# Antibody Fv against a Bacteroidota secretion system C-terminal sorting domain-containing protein

Target: MDCPPAPKPFTDKCIQMHIESLQPMLVEDSSHLTVLDCTTGRLVLKVLDIQGRVAKTVVTSMEEGNQRIALNMSDLRSGVYVLNAFFRDSFIKSFRFTKQ

Starting Fv (heavy chain H: and light chain L:, each numbered sequentially): VH: EVKLEESGGGLVQPGGSMKLSCAASGFLFKFFPFDWVRQSPEKGLEWVAEIKPKLQNFATNYAESVKGRFTISRDDSRSVVYLQMNNLKPEDTGIYYCTGVFSMYWGQGTTLTVSS VL: DIVLTQSPASLAVSLGQRATISCRASESVIKGGLIFLNWFQQKAGQPPKFLIYAASILASGVPARFSGSGSGTDFSLIIHPVEEDDTAVYFCQQDKGVPHTFGGGTKLEIK

The two are predicted to dock like this:
């Protein structure tokens, strides 16, 4: 169900999803994002290198409920990365991971 | 070239206050957490505080020994991290390092001496 | 808090030989398959320098004579062959959780 713009002070109470984990955090080729209690909407994942440059962007449409999103990281060079997750254009969570 | 430069250290009496600054360049500052770490002969390297990027609402964490007395903050437009230190104690004496990007980058340190 | 215990406190190694520095954590530093155990080198009068992350991955520009190993709670930094430039104090650090904690350091001297 769409979450309308909340009146103040209810903005935080309208968030309709929770990102539980990114696993594994030591990544060879792929990892998975575990999402709980999601509504329908657009998920955008921006993967940044240690200079802050966008190395990869993943866009996917989320379904209701709990989901695991497979992430292909095989195109990344070895190093440390930050994944920033946005749902319906709102920031949800950041994850650090290491690509082998 | 990534660079972190601390400033603001010096001599202060117990109970006094001091504010440290850390100027950063060479990377996209606003996307990364930053920490203060101090070093003394008695305690070695001791993590003091962290501040998360804006996307994580500038959330902060503090070592128990400084909680309530120290405040970490950041100014993303100037690429500067601060550490406001109040009610200083002799055990706060040490070299204070600014660290960024998961401890990958360290400044040269600035020395705080808390002594009567 | 995760306590990191380094041994030995100091060690003297002949040029060209192997140095082994141990770090033991009071609890696991693994989360999501990633090992949150890092190594730093600190030369006299300088800040710590990032050396190894994820227990075994060399930071950019670190010579191949440095290596790290370990699992769960027991970790080692190995320098082979030891060179004069390696005179320093070496620290392990965990950043799995707050507070981030450091080992007490191991001073390496070249005979």
């Amino acid at each position: 169900m769409d979450c309308p713009p909340a009146p103040k002070p209810f903005t935080d109470k309208c968030i309709q999803m929770h990102i539980e984990s990114l696993q594994p955090m030591l990544v060879e080729d792929s990892s998975h994002l575990t999402v709980l209690d999601c509504t329908t909407g657009r998920l955008v994942l921006k993967v940044l290198d240690i200079q802050g440059r966008v190395a990869k962007t993943v866009v996917t449409s989320m379904e209701e409920g709990n989901q695991r999103i497979a992430l292909n990281m095989s195109d990344l060079r070895s190093g440390v990365y930050v994944l920033n997750a946005f749902f319906r254009d709102s920031f949800i969570k950041s994850f650090r991971f290491t690509k082998q | 070239e990534v660079k972190l430069e601390e400033s603001g250290g010096g001599l202060v009496q117990p109970g006094g206050s001091m504010k440290l600054s850390c100027a950063a360049s060479g990377f996209l500052f606003k996307f990364f957490p930053f920490d203060w770490v101090r070093q003394s002969p008695e305690k070695g390297l001791e993590w003091v505080a962290e501040i998360k990027p804006k996307l994580q609402n500038f959330a902060t964490n503090y070592a128990e020994s400084v909680k309530g007395r120290f405040t970490i903050s950041r100014d993303d437009s100037r690429s500067v991290v601060y550490l406001q230190m109040n009610n200083l104690k002799p055990e706060d004496t040490g070299i204070y390092y600014c660290t960024g990007v998961f401890s990958m980058y360290w400044g040269q340190g600035t020395t705080l001496t808390v002594s009567s | 808090d995760i306590v990191l215990t380094q041994s030995p406190a100091s060690l003297a190694v002949s040029l060209g030989q192997r140095a082994t520095i141990s770090c033991r954590a009071s609890e696991s530093v693994i989360k999501g398959g990633l090992i949150f155990l890092n190594w730093f080198q600190q030369k006299a009068g300088q800040p710590p320098k990032f050396l190894i992350y994820a227990a075994s991955i060399l930071a950019s520009g670190v010579p191949a004579r440095f290596s790290g190993s370990g699992s769960g709670t027991d970790f080692s930094l190995i320098i082979h062959p030891v060179e004069e430039d390696d005179t320093a104090v070496y620290f392990c650090q965990q950043d799995k959780g707050v507070p981030h904690t450091f080992g007490g350091g191991t001073k390496l001297e070249i005979k």

All structures and binding outcomes here are computed predictions, not experimental measurements.

## H:p.Gln56His

With H:p.Gln56His in CDR-H2, the candidate is less likely to bind, by the model, than the starting design, which remains the parent. H:Gln56 only grazes target Ser94, and the histidine variant has no reliable pose. So light a contact does not explain the loss, though a rigid ring may fit less well than a flexible amide.

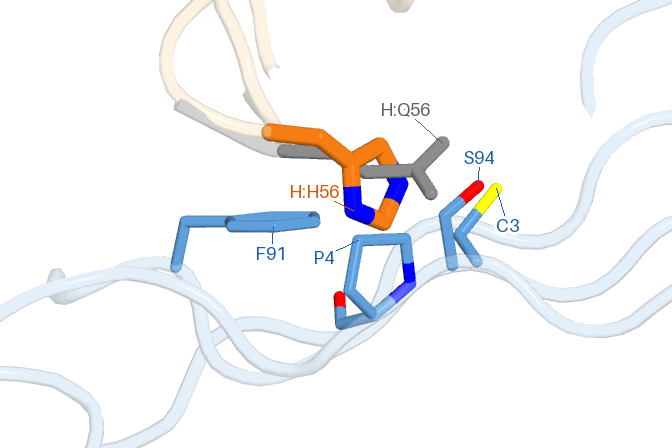
H:p.Gln56His near target Phe91 and Ser94, with the old side chain in gray, the new one in orange and target residues in blue. Dashes in these pictures mark polar contacts in a single prediction; the text follows the consensus of the predictions, so the two can differ.

## H:p.Gln56Leu

At the same position, H:p.Gln56Leu is computed to be unfavorable and is dropped. Leucine replaces the polar group beside target Ser94 with a branched hydrocarbon, and the model cannot place the complex with confidence. Since both an aromatic and an aliphatic replacement lose ground, glutamine's reach or amide may matter here.

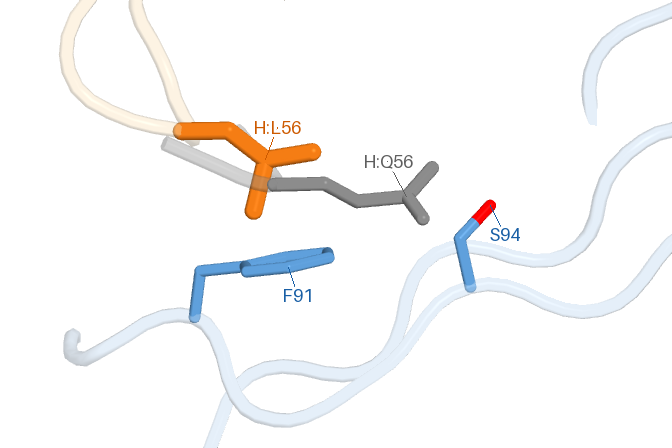
H:p.Gln56Leu with target Phe91 and Ser94.

## L:p.Gly32Asn

The CDR-L1 mutation L:p.Gly32Asn is predicted to be helpful, and this candidate becomes the parent. The glycine forms a backbone-to-backbone hydrogen bond with target Met25. Asparagine keeps that bond and also packs against target Gln23 and Met25. It tolerates many of the backbone shapes glycine adopts, which may let it add contact surface without disturbing the loop.

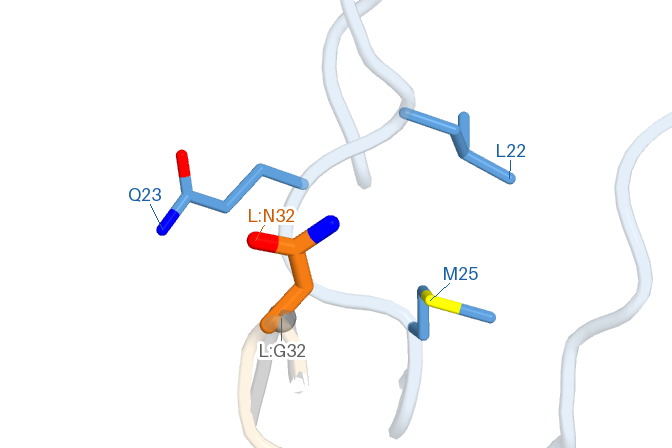
L:p.Gly32Asn with target Leu22, Gln23 and Met25.

## H:p.Phe32Ile/H:p.Tyr105Met/L:p.Lys31Leu

Together, H:p.Phe32Ile, H:p.Tyr105Met and L:p.Lys31Leu make the Fv far less likely to bind, by the model, and are discarded. In the parent, H:Phe32 of CDR-H1 lies against target Ile50, Gln51, Gly52 and Val82. H:Tyr105 of CDR-H3 brushes target Ile50 and Gln51, while L:Lys31 of CDR-L1 rests on target Met25. The variant has no dependable pose. Losing two rings near target Ile50 is a plausible cause, but the effects cannot be separated.

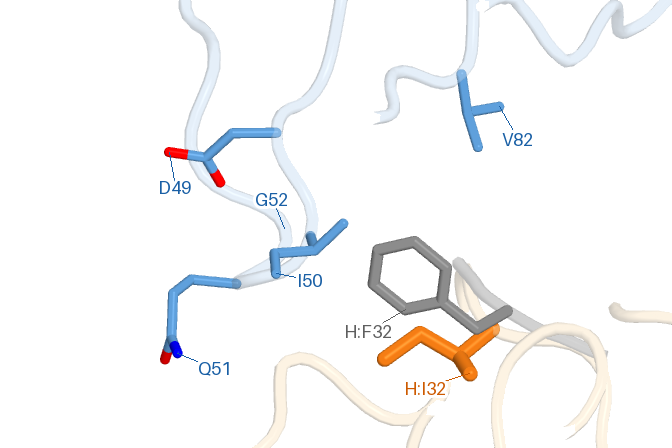
H:p.Phe32Ile, laid onto the parent's pose, with target Ile50, Gln51, Gly52 and Val82.

## L:p.Tyr53Asp

The framework mutation L:p.Tyr53Asp is computed to be strongly unfavorable, so the parent stands. The tyrosine covers target Val80 and Thr98, both in strands, and with aspartate the docking becomes uncertain. A short, charged side chain probably cannot cover this surface and would be costly to bury beside a valine.

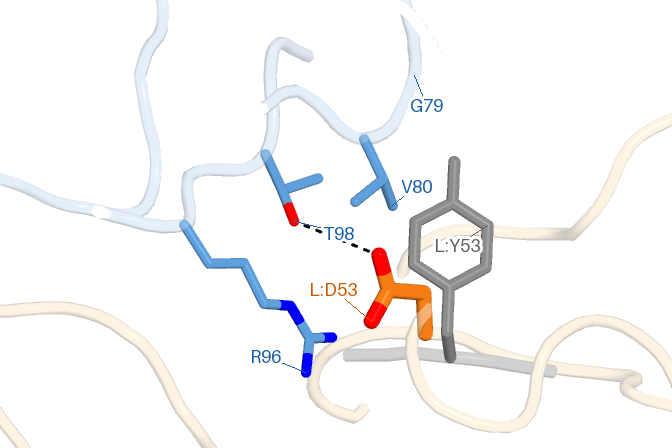
L:p.Tyr53Asp with target Gly79, Val80, Arg96 and Thr98.

## H:p.Met104Val

H:p.Met104Val, in CDR-H3, is predicted to be very harmful and is not kept. Methionine contacts both target Ile50, in a loop, and target Val80, in a strand. The valine variant yields no trustworthy pose. Being hydrophobic is apparently not enough: a short, β-branched side chain may be unable to span the two.

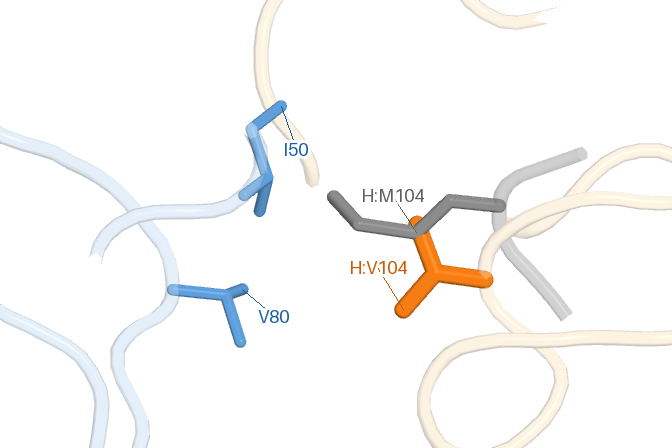
H:p.Met104Val with target Ile50 and Val80.

## H:p.Leu55Val/L:p.Phe36Asn/L:p.Tyr53Asp

The candidate carrying H:p.Leu55Val, L:p.Phe36Asn and L:p.Tyr53Asp is much less likely to bind, by the model, and the parent is unchanged. H:Leu55 of CDR-H2 sits against target Phe86 and Phe91, L:Phe36 of CDR-L1 against target Met25 and Arg96, and L:Tyr53 against target Val80 and Thr98. All three side chains shrink, and no reliable pose remains. Because L:p.Tyr53Asp causes a large predicted loss alone, this says little about the other two.

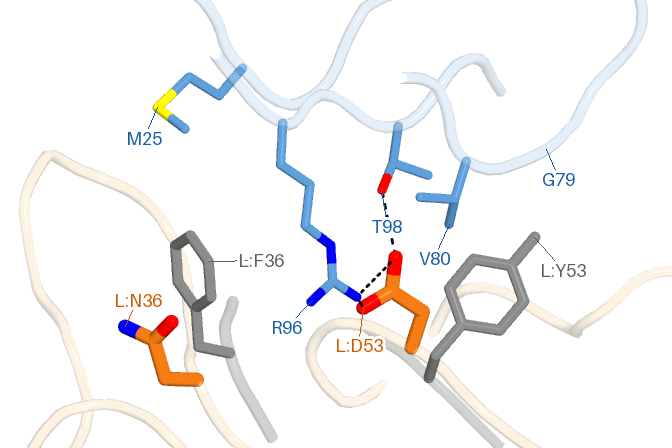
L:p.Tyr53Asp and L:p.Phe36Asn with target Met25, Val80, Arg96 and Thr98.

## H:p.Met104Ala/L:p.Asn32Tyr

Pairing H:p.Met104Ala with L:p.Asn32Tyr is computed to be highly unfavorable, and neither is retained. Alanine removes most of the side chain that meets target Ile50 and Val80. Tyrosine puts a bulky ring where asparagine fits against target Gln23 and Met25. The model finds no convincing arrangement. The result agrees with a need for length at H:104, although crowding at L:32 could also contribute.

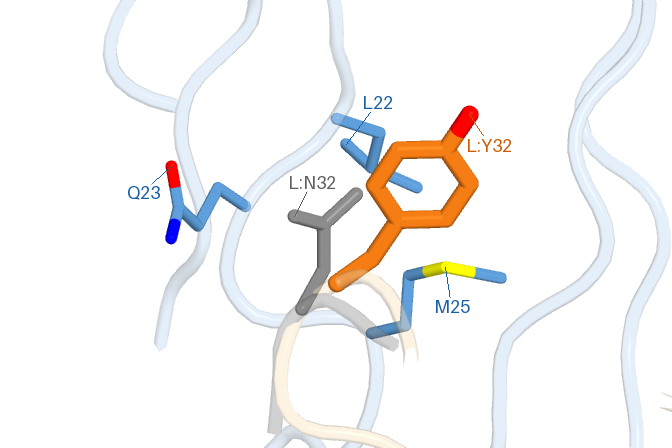
L:p.Asn32Tyr, superposed on the parent's pose, with target Leu22, Gln23 and Met25.

## H:p.Phe31Asn

With H:p.Phe31Asn in CDR-H1, the Fv is more likely to bind, by the model, and takes over as parent. Like the phenylalanine, asparagine packs against target Leu48, but it also hydrogen-bonds to the backbone of target Gly52. Nearby, H:Leu28 gains contact with target Arg53, while H:Phe32 loses target Val82. A small amide may suit this spot because it can meet both a nonpolar side chain and the loop's backbone.

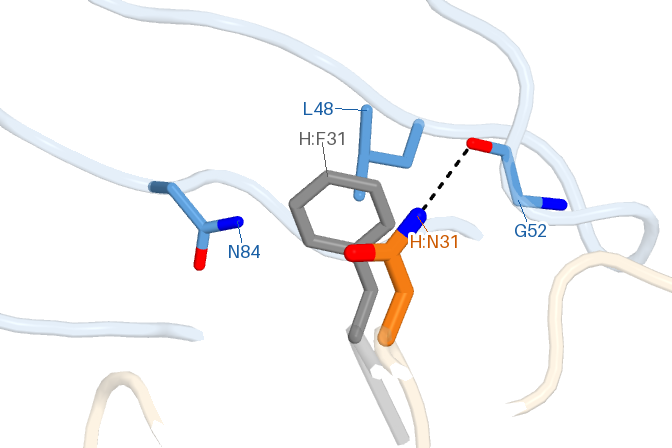
H:p.Phe31Asn with target Leu48, Gly52 and Asn84.

## H:p.Tyr105Val

The CDR-H3 mutation H:p.Tyr105Val is predicted to be severely harmful and is left behind. The tyrosine only skims target Ile50 and Gln51, yet the valine variant cannot be docked with confidence. Those contacts hardly account for so large an effect. The ring may support the shape of CDR-H3, which would also fit the earlier loss with methionine here, though that candidate has other mutations.

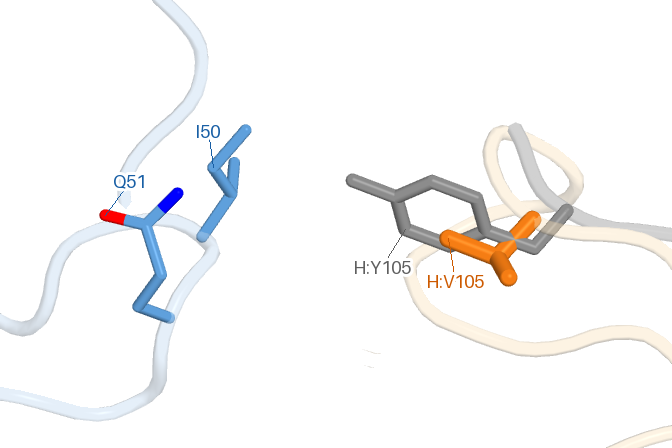
H:p.Tyr105Val with target Ile50 and Gln51.

## L:p.Lys96Tyr

L:p.Lys96Tyr, in CDR-L3, is computed to be favorable and enters the parent. Neither residue makes a lasting contact with the target. The changes appear in CDR-L1, where L:Lys31 regains a contact with target Met25 that had lapsed, and L:Asn32 hydrogen-bonds to the backbone of target Leu22. The benefit is presumably indirect, perhaps through the positioning of that loop.

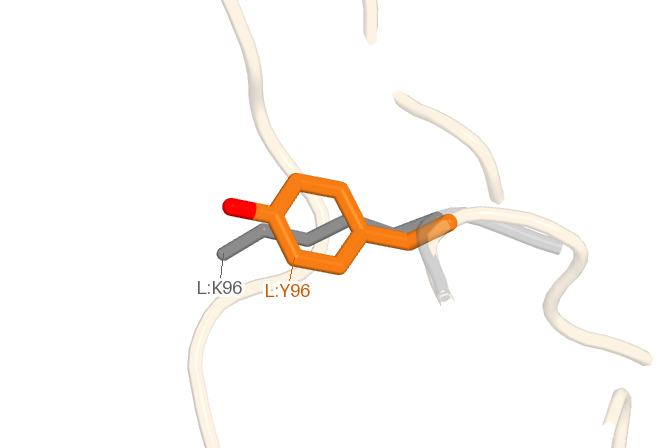
L:p.Lys96Tyr, with no target residue close enough to be drawn.

## L:p.Lys31Glu/L:p.Ile57Leu

The combination of L:p.Lys31Glu and L:p.Ile57Leu is predicted to be helpful, and both are carried forward. Glutamate rests on target Met25 as lysine does, so that contact does not seem to depend on the sign of the charge. In CDR-L2, leucine stays in marginal contact with target Leu26 and Thr98, like isoleucine. L:Tyr53 recovers its packing against target Thr98. These small differences neither explain the gain clearly nor assign it to one mutation.

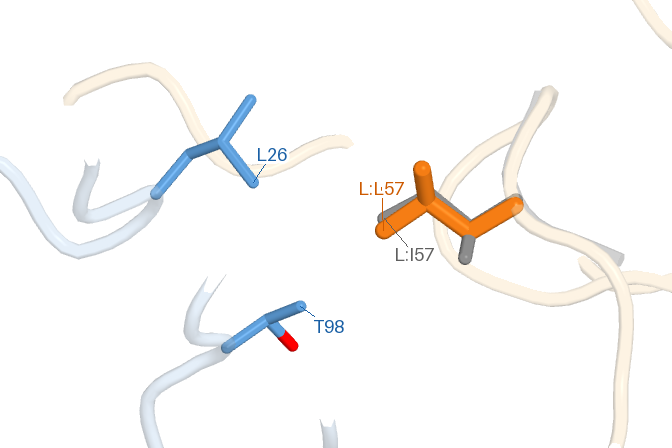
L:p.Ile57Leu with target Leu26 and Thr98.

## H:p.Lys30Arg

H:p.Lys30Arg, in CDR-H1, is predicted to be harmless but no real improvement, so the parent keeps lysine. Neither side chain engages the target consistently, and exchanging one long, positive residue for another probably leaves the interface as it is.

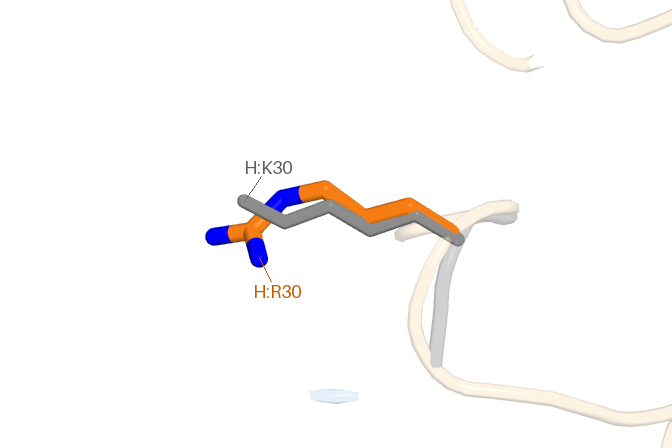
H:p.Lys30Arg, with no target residue near enough to show.

## H:p.Phe29Met/L:p.Ile30Leu/L:p.Ala59Tyr

Adding H:p.Phe29Met, L:p.Ile30Leu and L:p.Ala59Tyr makes the Fv more likely to bind, by the model, and gives a new parent. H:29 in CDR-H1 and L:30 in CDR-L1 have no stable target contact before or after. In CDR-L2, L:Tyr59 just reaches target Ile50, which the alanine does not.

Elsewhere, H:Tyr105 gains a hydrogen bond to the backbone of target Ile50, L:Tyr53 adds target Gly79, and H:Phe32 trades target Gln51 for Val82. H:Leu28 loses target Arg53, and H:Asn31 loses its bond to target Gly52, which therefore seems dispensable. A closer fit around target Ile50 may underlie the gain, but no single mutation can be credited.

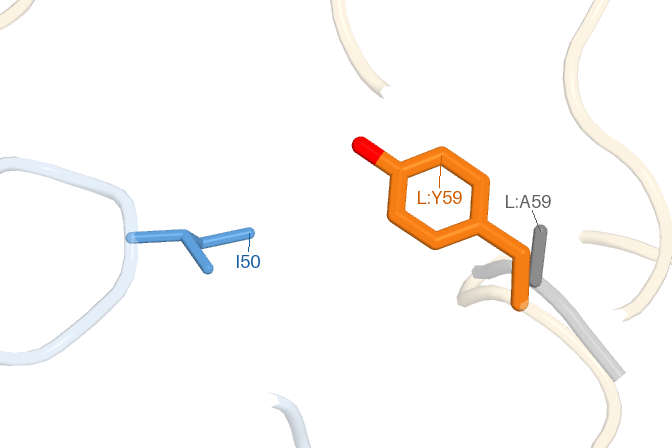
L:p.Ala59Tyr with target Ile50.

## H:p.Leu55Met/L:p.Glu31Met/L:p.Tyr53Phe

As a set, H:p.Leu55Met, L:p.Glu31Met and L:p.Tyr53Phe are computed to be unfavorable, and the parent is retained. H:Met55 keeps leucine's contacts with target Asn84, Phe86 and Phe91, but L:Met31 no longer holds target Met25. L:Phe53, lacking the hydroxyl, stays on target Val80 while exchanging target Gly79 and Thr98 for Arg96 and Phe97.

The pose shifts, with new contacts from H:Phe32 to target Leu48, L:Asn32 to target Glu20 and L:Leu34 to target Phe95. Meanwhile H:Phe32 and H:Val101 leave target Ile50, and H:Phe102 leaves target Val80. Losing this hydrophobic packing likely outweighs the additions, though which mutation moves the Fv is unresolved.

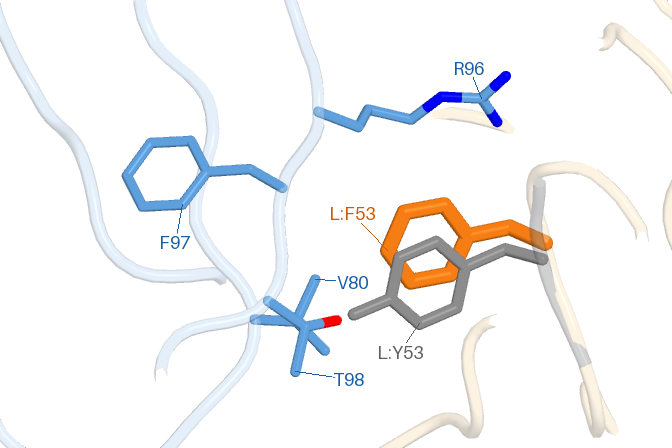
L:p.Tyr53Phe, with the parent laid onto the new pose, beside target Val80, Arg96, Phe97 and Thr98.

## Overall best design

The best design carries H:p.Phe29Met/H:p.Phe31Asn and L:p.Ile30Leu/L:p.Lys31Glu/L:p.Gly32Asn/L:p.Ile57Leu/L:p.Ala59Tyr/L:p.Lys96Tyr. By the model, it is far more likely to bind than the starting Fv, and its interface is predicted with confidence.

Final sequence: VH: EVKLEESGGGLVQPGGSMKLSCAASGFLMKNFPFDWVRQSPEKGLEWVAEIKPKLQNFATNYAESVKGRFTISRDDSRSVVYLQMNNLKPEDTGIYYCTGVFSMYWGQGTTLTVSS VL: DIVLTQSPASLAVSLGQRATISCRASESVLENGLIFLNWFQQKAGQPPKFLIYAASLLYSGVPARFSGSGSGTDFSLIIHPVEEDDTAVYFCQQDYGVPHTFGGGTKLEIK

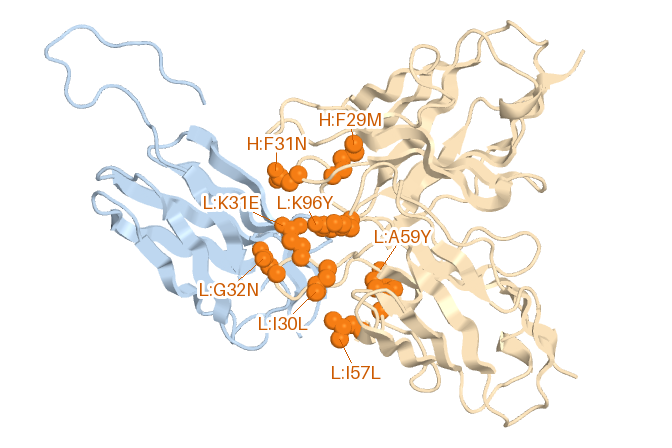
The whole final complex, with the target in pale blue, the Fv in pale orange and side chains that differ from the start as orange spheres.

## What this target wants

The predictions favor hydrophobic cover over target Ile50, Val80 and Val82, supplied by H:Phe32, H:Val101, H:Phe102 and the long side chain of H:Met104. They also favor tyrosine at L:53, over target Gly79, Val80 and Thr98, and at H:105, beside the backbone of target Ile50.

Around this core, the modelled interface has H:Phe27 and H:Leu28 on the target's Gln51 loop, H:Leu55 and H:Gln56 at target Phe91, and L:Leu34 and L:Phe36 on target Met25. L:Asp95 forms a salt bridge with target Arg96, although no candidate tests it.

Asparagine is favored at L:32, along target Leu22 to Met25, and at H:31, beside target Leu48. Tyrosine at L:96 is predicted to help without a steady target contact.

The predictions argue against shortening H:Met104, placing aspartate at L:53, and shifting the Fv off target Ile50 and Val80. They also disfavor valine at H:105 and histidine or leucine at H:56, so a light contact is no sign that a position is free to change.